The target was the bacterial protein GrpE.

Target sequence: MTKKQSNNFEKDSVKAAGKKNPRGMADGQPSDQATSEDDVTREIESAEHEAQLHHDKLLRVMAEFENFKKRMQREKEGIVKYGNEKLLESLLPSLDDLDRVLDHVSPDASEEAKNIADGVELVRKSLLTALEKHELKEIPALGEKFDPTVHEAISVVDDDDLEPGTIVSVHRKGYWLADRLLRPVMVSVVKGE

Starting nanobody, numbered sequentially along the chain: QVQLQESGGGLVQAGGSLRVSCAASGRTSSVKLYAWFRQAPGKEREFLAAMDRIGSTGYGDSVRGRFTISRDYAKNSVDLQLDGLRPEDTAVYYCAARLEPGYARKPDKYDYWGQGTQVTVSS

The predicted pose of the binder on its target:
């Protein structure tokens, strides 16, 4: 917790509190001049104690700074890895629309329409390649076993030839953002028992 | 009334790459799935990859990460890029088409087959 506190570091008062050498030895002067070596020793010990306190504070501040640096680095890494989540989610319908365009191209279409379809496919591949650099990954589904952590069953079919939980068809692609589920795959599955 | 013609097979060194192509003709508007299988001598057909009409793909476990299925609309073909080839990838590679969804991994459920193209990987 880096509670900001308006603390003035007052231990710095390396200066005597407004009181320097008292004026005049005739007044209030410690009568202990014969012990000036003892006074010097006490001043040295006091200075060493203050130096140790400052050193200990310096060590604490250095540790706090290192902890802050480590925390900031982790936050930065998270922003780089996941910061595009909402943008990527908003792009998924456009990817779905490209899939739909390609699904509607008849194999019997004119050469002009097929050339346009190859152009659309190139755009889709280029877009997916760019998004993969930002950690978008397609979730495999066709021919896979149903996994409720990444697949969403929107219909079930009866089929005696397939094991229960086999994915029959894909209705909408799903994606990860790195290791986080961005959107599940929408599938039809073989009915369980 | 769908005809499938594979091409692009041949001899390649281990670690190399090859692209096989499946040209489809006839009443291909009704095809829901295209797939690639392979068959080595004395073995059953092995599922390699499939693609549906929206571009969803599925891959066999032995080839995941090495093989890539794709479509070429101008040529009306479904291609399989074979990367990182090993001698055990030596087989006849077959293209197949299915008129209904599902059964991507089940060779006996595909309605049309090509005659195959040989891929041989030398060590």
């Amino acid at each position: 917790m880096t509670k900001k506190q308006s603390n003035n570091f007052e231990k710095d008062s390396v200066k005597a509190a407004g009181k320097k050498n008292p004026r005049g030895m005739a007044d209030g002067q410690p009568s202990d001049q014969a012990t000036s070596e003892d006074d010097v020793t006490r001043e040295i010990e006091s200075a060493e104690h203050e130096a140790q306190l400052h050193h200990d504070k310096l060590l604490r501040v250095m540790a706090e700074f290192e902890n802050f640096k480590k925390r900031m680095q982790r936050e930065k890494e998270g922003i780089v890895k996941y910061g595009n989540e909402k943008l990527l989610e908003s792009l998924l319908p456009s990817l779905d629309d490209l899939d739909r365009v390609l699904d509607h191209v008849s194999p019997d279409a004119s050469e002009e329409a097929k050339n346009i379809a190859d152009g659309v496919e190139l755009v889709r591949k280029s877009l997916l390649t760019a998004l993969e650099k930002h950690e978008l990954k397609e979730i495999p589904a066709l021919g896979e076993k149903f996994d409720p952590t990444v697949h969403e069953a929107i219909s079930v079919v009866d089929d005696d030839d397939l094991e229960p939980g086999t994915i029959v068809s894909v209705h909408r692609k799903g994606y990860w953002l790195a290791d986080r589920l961005l959107r599940p795959v929408m599938v039809s599955v073989v009915k369980g028992e | 009334q769908v005809q499938l013609q594979e091409s692009g097979g041949g001899l390649v060194q281990a670690g190399g790459s090859l692209r096989v192509s499946c040209a489809a003709s006839g009443r291909t508007s009704s095809v829901k799935l295209y797939a690639w299988f392979r068959q080595a001598p004395g073995k059953e057909r092995e599922f390699l990859a499939a693609m549906d009409r929206i571009g969803s793909t599925g891959y066999g476990d032995s080839v995941r990460g090495r093989f890539t299925i794709s479509r070429d609309y101008a040529k009306n073909s479904v291609d399989l890029q074979l990367d990182g080839l090993r001698p055990e990838d030596t087989a006849v590679y077959y293209c197949a088409a299915r008129l209904e969804p599902g059964y991507a991994r089940k060779p006996d459920k595909y309605d049309y087959w090509g005659q195959g193209t040989q891929v041989t990987v030398s060590s």

All structures and effects on binding were computed, and none was measured.

The first mutant, Thr57Asn in CDR2, ranked worse than the starting design, which remained our template. The threonine had only grazed GrpE's Ala141 and Leu142, whereas the asparagine made backbone hydrogen bonds with both and leaned on the neighboring Pro140. Meanwhile, the binder's Ile54 lost its backbone bond to target Arg124, and its Tyr73 stopped packing against target Asp118. Local gains had not added up to a better interface.

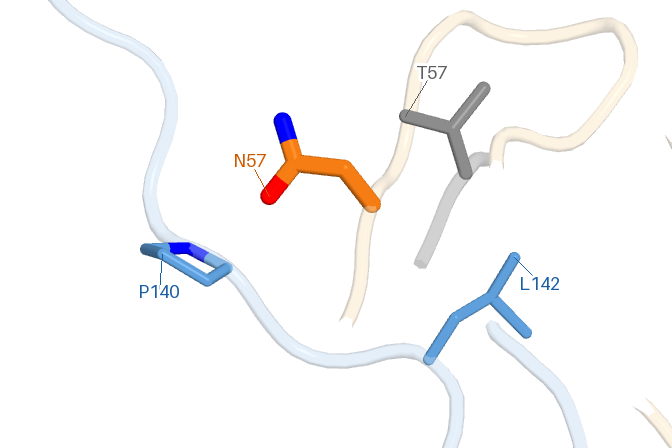
Thr57Asn, with the old side chain in gray, the new one in orange, and GrpE's Pro140 and Leu142 in blue. Here and below, any dashes link polar atoms that lie close in one sampled model; only those that persist from model to model count as bonds in the text.

Arg53Asn + Tyr103Arg, in CDR2 and CDR3, scored level with the template and was not kept. Asn53 still hydrogen-bonded to GrpE's Asp103 but gave up the salt bridge, while Arg103 formed a salt bridge with GrpE's Asp159, where the tyrosine had offered a hydrogen bond. A charge pair lost in one loop may have been offset by one gained in the other.

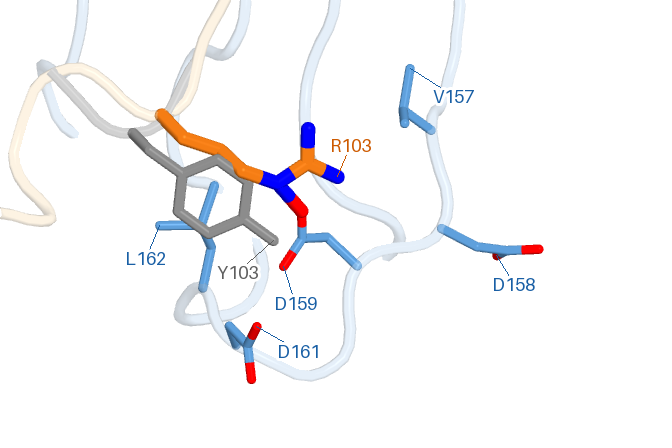
Tyr103Arg beside GrpE's Asp159, Asp161 and Leu162.

With Ser56Gly + Thr57Leu, both in CDR2, predicted binding was weaker. Glycine gave up the serine's packing against target Val170, while leucine settled on target Pro140 and made the same backbone bonds as Asn57 had. The nanobody shifted, and its Thr28 and Ser29 left GrpE's Pro107 as its Leu33 left GrpE's Leu142. Either swap could have caused that rearrangement.

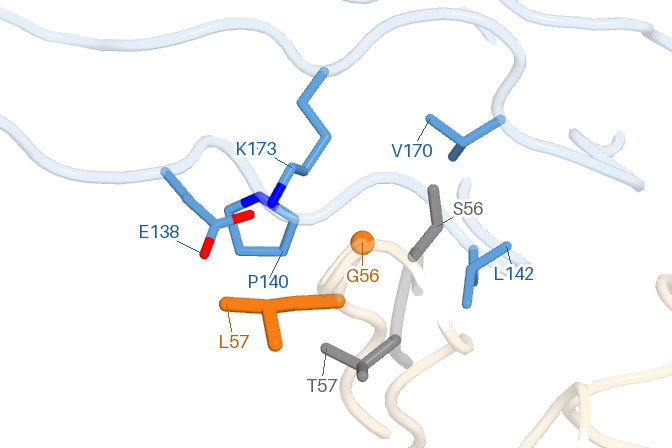
Ser56Gly + Thr57Leu among GrpE's Pro140, Leu142 and Val170.

The next mutant, Leu33Val + Tyr103Ala + Pro107Val, underperformed in silico. In CDR1, the shorter Val33 no longer reached target Leu142. In CDR3, Ala103 touched that leucine but abandoned the tyrosine's contacts with GrpE's Asp159, Asp161 and Leu162, and binder position 107 had no lasting contact before or after. The binder's Arg53 also lost its hydrogen bond and salt bridge to target Asp103, a plausible cost that could not be assigned to any one swap.

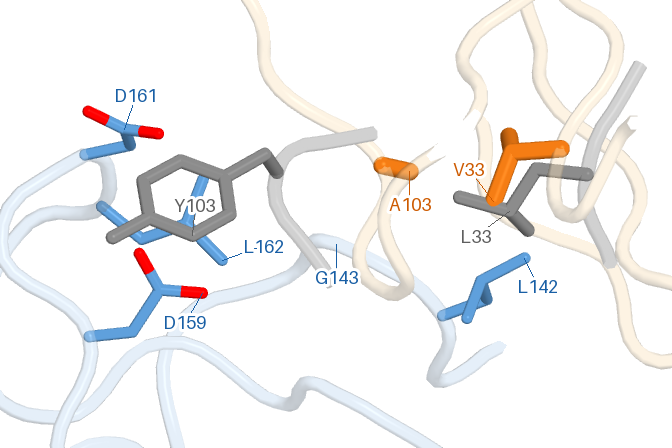
Leu33Val + Tyr103Ala with GrpE's Leu142, Asp159, Asp161 and Leu162.

Gly26Lys + Gly58Val scored below the template. Position 26, in CDR1, stayed clear of the target, while in CDR2 valine rested against GrpE's Leu142, which glycine had hardly reached. The contacts did not explain the drop, although replacing a glycine can strain a loop's backbone.

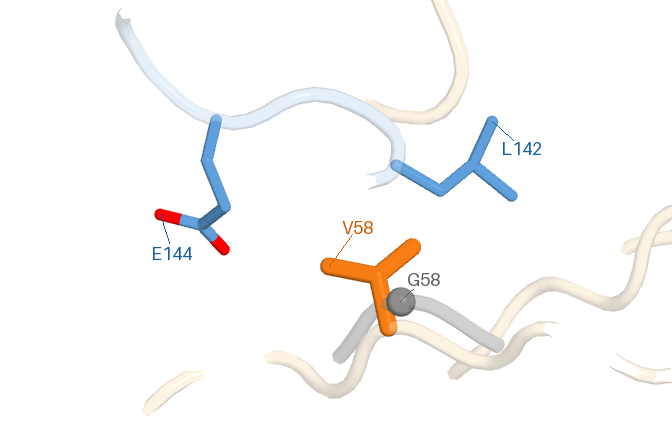
Gly58Val near GrpE's Leu142 and Glu144.

Then came Ser56Tyr, which ranked far worse. The small CDR2 serine had sat against target Val170, and with tyrosine there the nanobody could not be placed reliably. An aromatic ring may have been too bulky for the site, but there were no trustworthy new contacts to check that against.

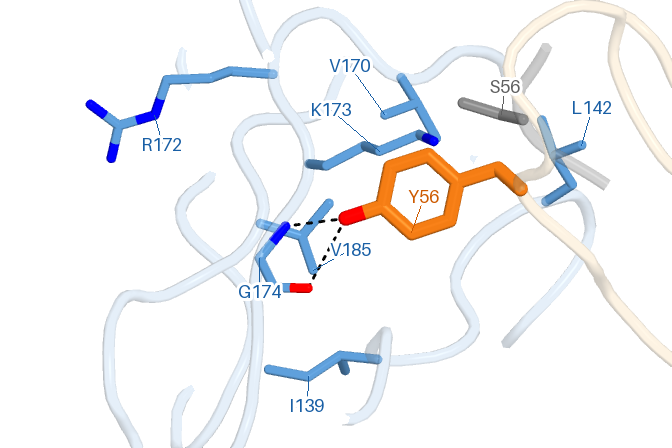
Ser56Tyr with GrpE's Leu142, Val170 and Lys173.

Ala104Val, in CDR3, outperformed the starting design in silico and became the template. Alanine had merely brushed GrpE's Leu142 and Gly143, and valine packed against both. Because this swap came alone, the gain belonged to it, probably through the extra nonpolar surface it buried. The backbone bond from binder Ile54 to target Arg124 disappeared here too, so that bond was evidently dispensable.

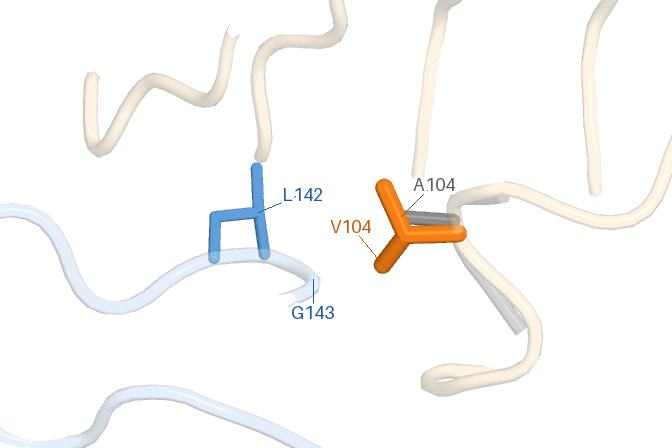
Ala104Val beside GrpE's Leu142 and Gly143.

On that template, Gly55Leu + Gly58Ala made predicted binding stronger, and both CDR2 swaps were carried forward. Where the glycines had scarcely met the target, Leu55 now lay against GrpE's Arg124 and Ala58 against its Leu142. Remember that arginine has a hydrocarbon stem, which a leucine can cover. The binder's Ile54 also gained packing with target Asp99 and Lys173. Together these gains apparently outweighed the loss of the salt bridge from framework Arg64 to target Glu144 and the hydrogen bond from CDR3 Arg105 to target Gly143.

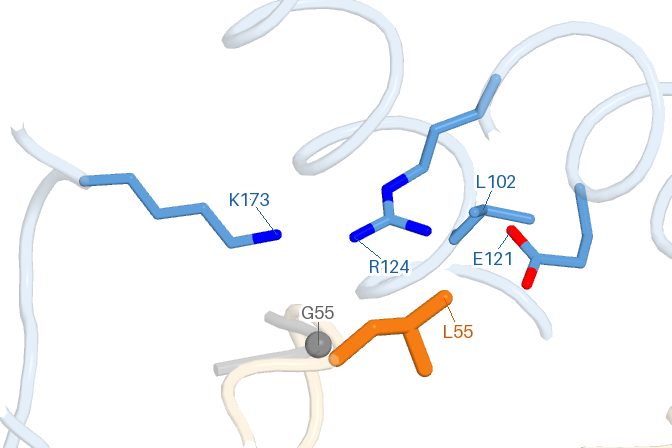
Gly55Leu with GrpE's Glu121, Arg124 and Lys173.

Leu33Val + Tyr103Glu + Lys109Gly scored above the template and replaced it. Much of what happened was subtraction: Val33 let go of target Leu142, Gly109 in CDR3 gave up the lysine's salt bridge to target Asp161, and Glu103 left the tyrosine's patch around target Asp159 to rest on target Thr166. In return, the binder's Arg105 regained its hydrogen bond to GrpE's Gly143 and took over packing there from Val104. Perhaps CDR3 settled more comfortably, but the contacts explained the gain only partly, and no single swap could claim it.

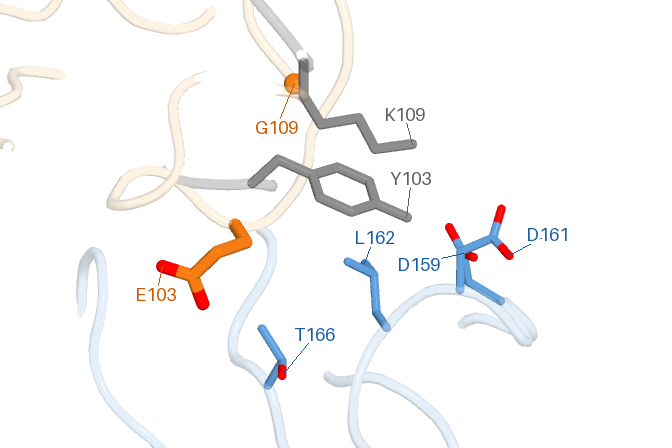
Tyr103Glu + Lys109Gly near GrpE's Asp159, Asp161 and Thr166.

Predicted binding weakened with Ala58Met + Glu103Asn. Methionine extended beyond the alanine's contact with GrpE's Leu142 to reach its Gly143 and Glu144, while asparagine stayed on target Thr166. The binder's Arg105 lost its packing and salt bridge at that same Gly143 and Glu144, and the binder's Gly102 lost its backbone bond to target Val168. The long methionine may have crowded CDR3, though removing the charge at position 103 could also have mattered.

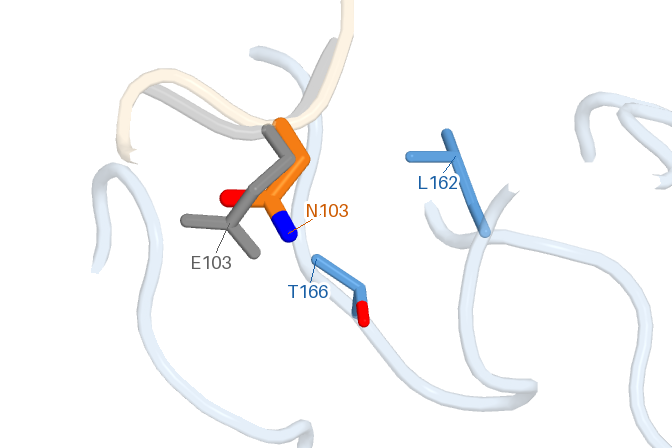
Glu103Asn beside GrpE's Leu162 and Thr166.

Lys106Arg, in CDR3, left the ranking about where it was. The lysine had made no stable contact, and the arginine reached the backbone of GrpE's Asp161 with a hydrogen bond. Such a bond may earn little when water can serve the same partners. The template stayed as it was.

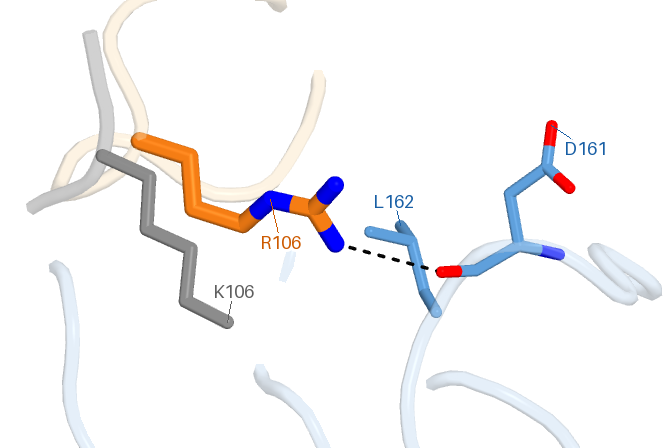
Lys106Arg near GrpE's Asp161 and Leu162.

Next door in the binder, Pro107Val scored on a par with the template and was also left behind. Neither proline nor valine engaged the target. The binder's Arg105 lost its packing against target Gly143 at no evident cost.

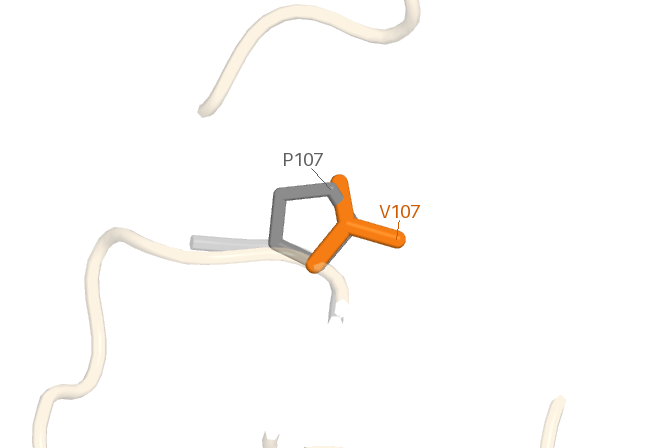
Pro107Val in the nanobody, with no GrpE residue close enough to draw.

Combining those swaps with one in CDR1 gave Val31Ile + Lys106Arg + Pro107Val, and predicted binding was essentially unchanged. Arg106 again bonded to the backbone of GrpE's Asp161 and now also touched its Leu162, while binder positions 31 and 107 remained off the interface. Extra contact with this patch seemed to bring little, and the template was retained.

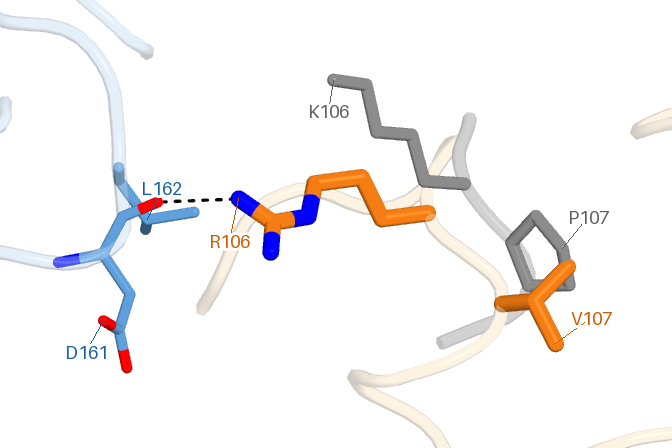
Lys106Arg + Pro107Val with GrpE's Asp161 and Leu162.

Back in CDR2, Arg53Tyr + Ile54Leu scored far below the template. Tyrosine could lie against GrpE's Asp103, but the arginine's salt bridge and hydrogen bond were gone. Ile54 had nestled among GrpE's Asp99, Asp103, Val170 and Lys173, with a backbone bond to that lysine, whereas leucine packed only against target His171. In CDR3, Glu103 and Arg105 lost packing as well. Since the earlier mutant with Asn53 had held level without the salt bridge, the altered branching at position 54 or the ring at 53 may have mattered beyond charge alone.

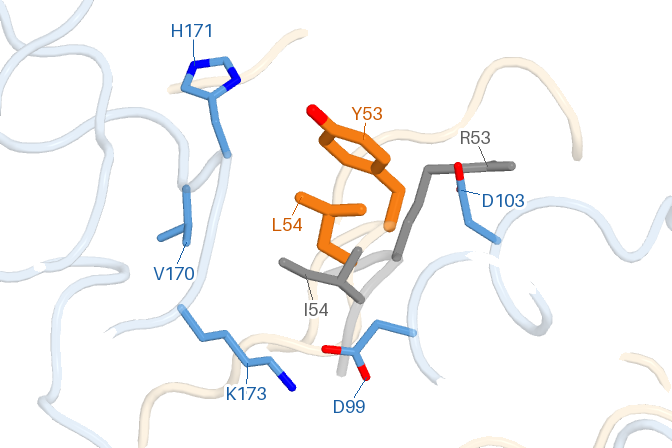
Arg53Tyr + Ile54Leu among GrpE's Asp99, Asp103, Val170, His171 and Lys173.

For Leu55Glu + Ala58Gly + Glu103Arg, predicted binding was far weaker. Glu55 added a salt bridge to the leucine's partner, GrpE's Arg124, but sat near the like charge of GrpE's Glu121. Gly58 surrendered the alanine's packing against target Leu142, and Arg103 left target Thr166 for salt bridges with target Asp159 and Asp161. The nanobody moved, taking its Ile54 off GrpE's Val170 and its Thr28 off GrpE's Pro107. The new charge pairs apparently could not repay the repulsion and lost packing.

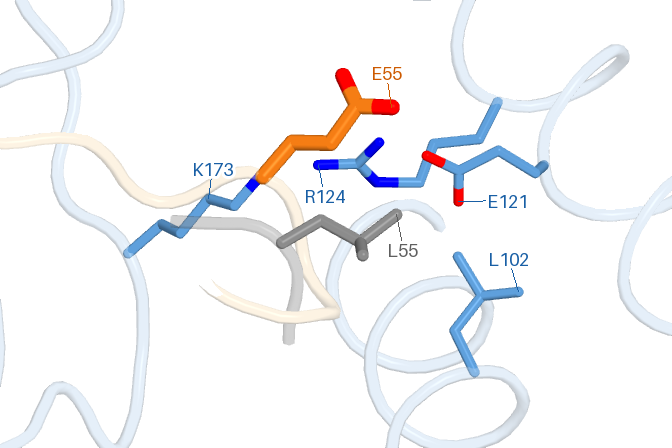
Leu55Glu with GrpE's Glu121, Arg124 and Lys173.

The best design therefore carried Leu33Val + Gly55Leu + Gly58Ala + Tyr103Glu + Ala104Val + Lys109Gly, and it ranked far better than the start, with a confidently predicted interface.

Final sequence: QVQLQESGGGLVQAGGSLRVSCAASGRTSSVKVYAWFRQAPGKEREFLAAMDRILSTAYGDSVRGRFTISRDYAKNSVDLQLDGLRPEDTAVYYCAARLEPGEVRKPDGYDYWGQGTQVTVSS

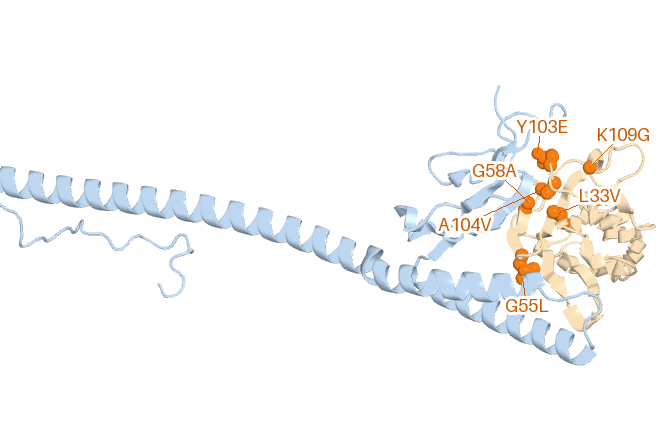
The final complex, with GrpE in pale blue, the nanobody in pale orange, and side chains that differ from the start as orange spheres.

So what did GrpE want from a binder? The predictions favored modest nonpolar side chains around its Leu142, most clearly Val104, the only improvement isolated by a single swap. Ala58 on the same patch was favored jointly with Leu55 against target Arg124. They also favored keeping a positive Arg53 at target Asp103, a branched Ile54 against target Val170 and Lys173, a small Ser56, and Thr57. Glu103 on target Thr166 was favored as part of a package with Val33 and Gly109.

Around this core, the binder's Thr28 and Ser29 rested on target Pro107, and its aromatic framework residue Tyr73 lay among GrpE's Leu102, Val105, Ala117 and Asp118. In CDR3, Gly102 paired with the backbone of target Val168, and the positive Arg105 held target Gly143 and Glu144.

The predictions disfavored tyrosine at binder position 56 and asparagine at 57, along with combinations that replaced Arg53 and Ile54 together, put an acid at 55, or went larger than alanine at 58. Above all, they favored a snug fit that preserved this core over extra hydrogen bonds or salt bridges that came with a shifted pose.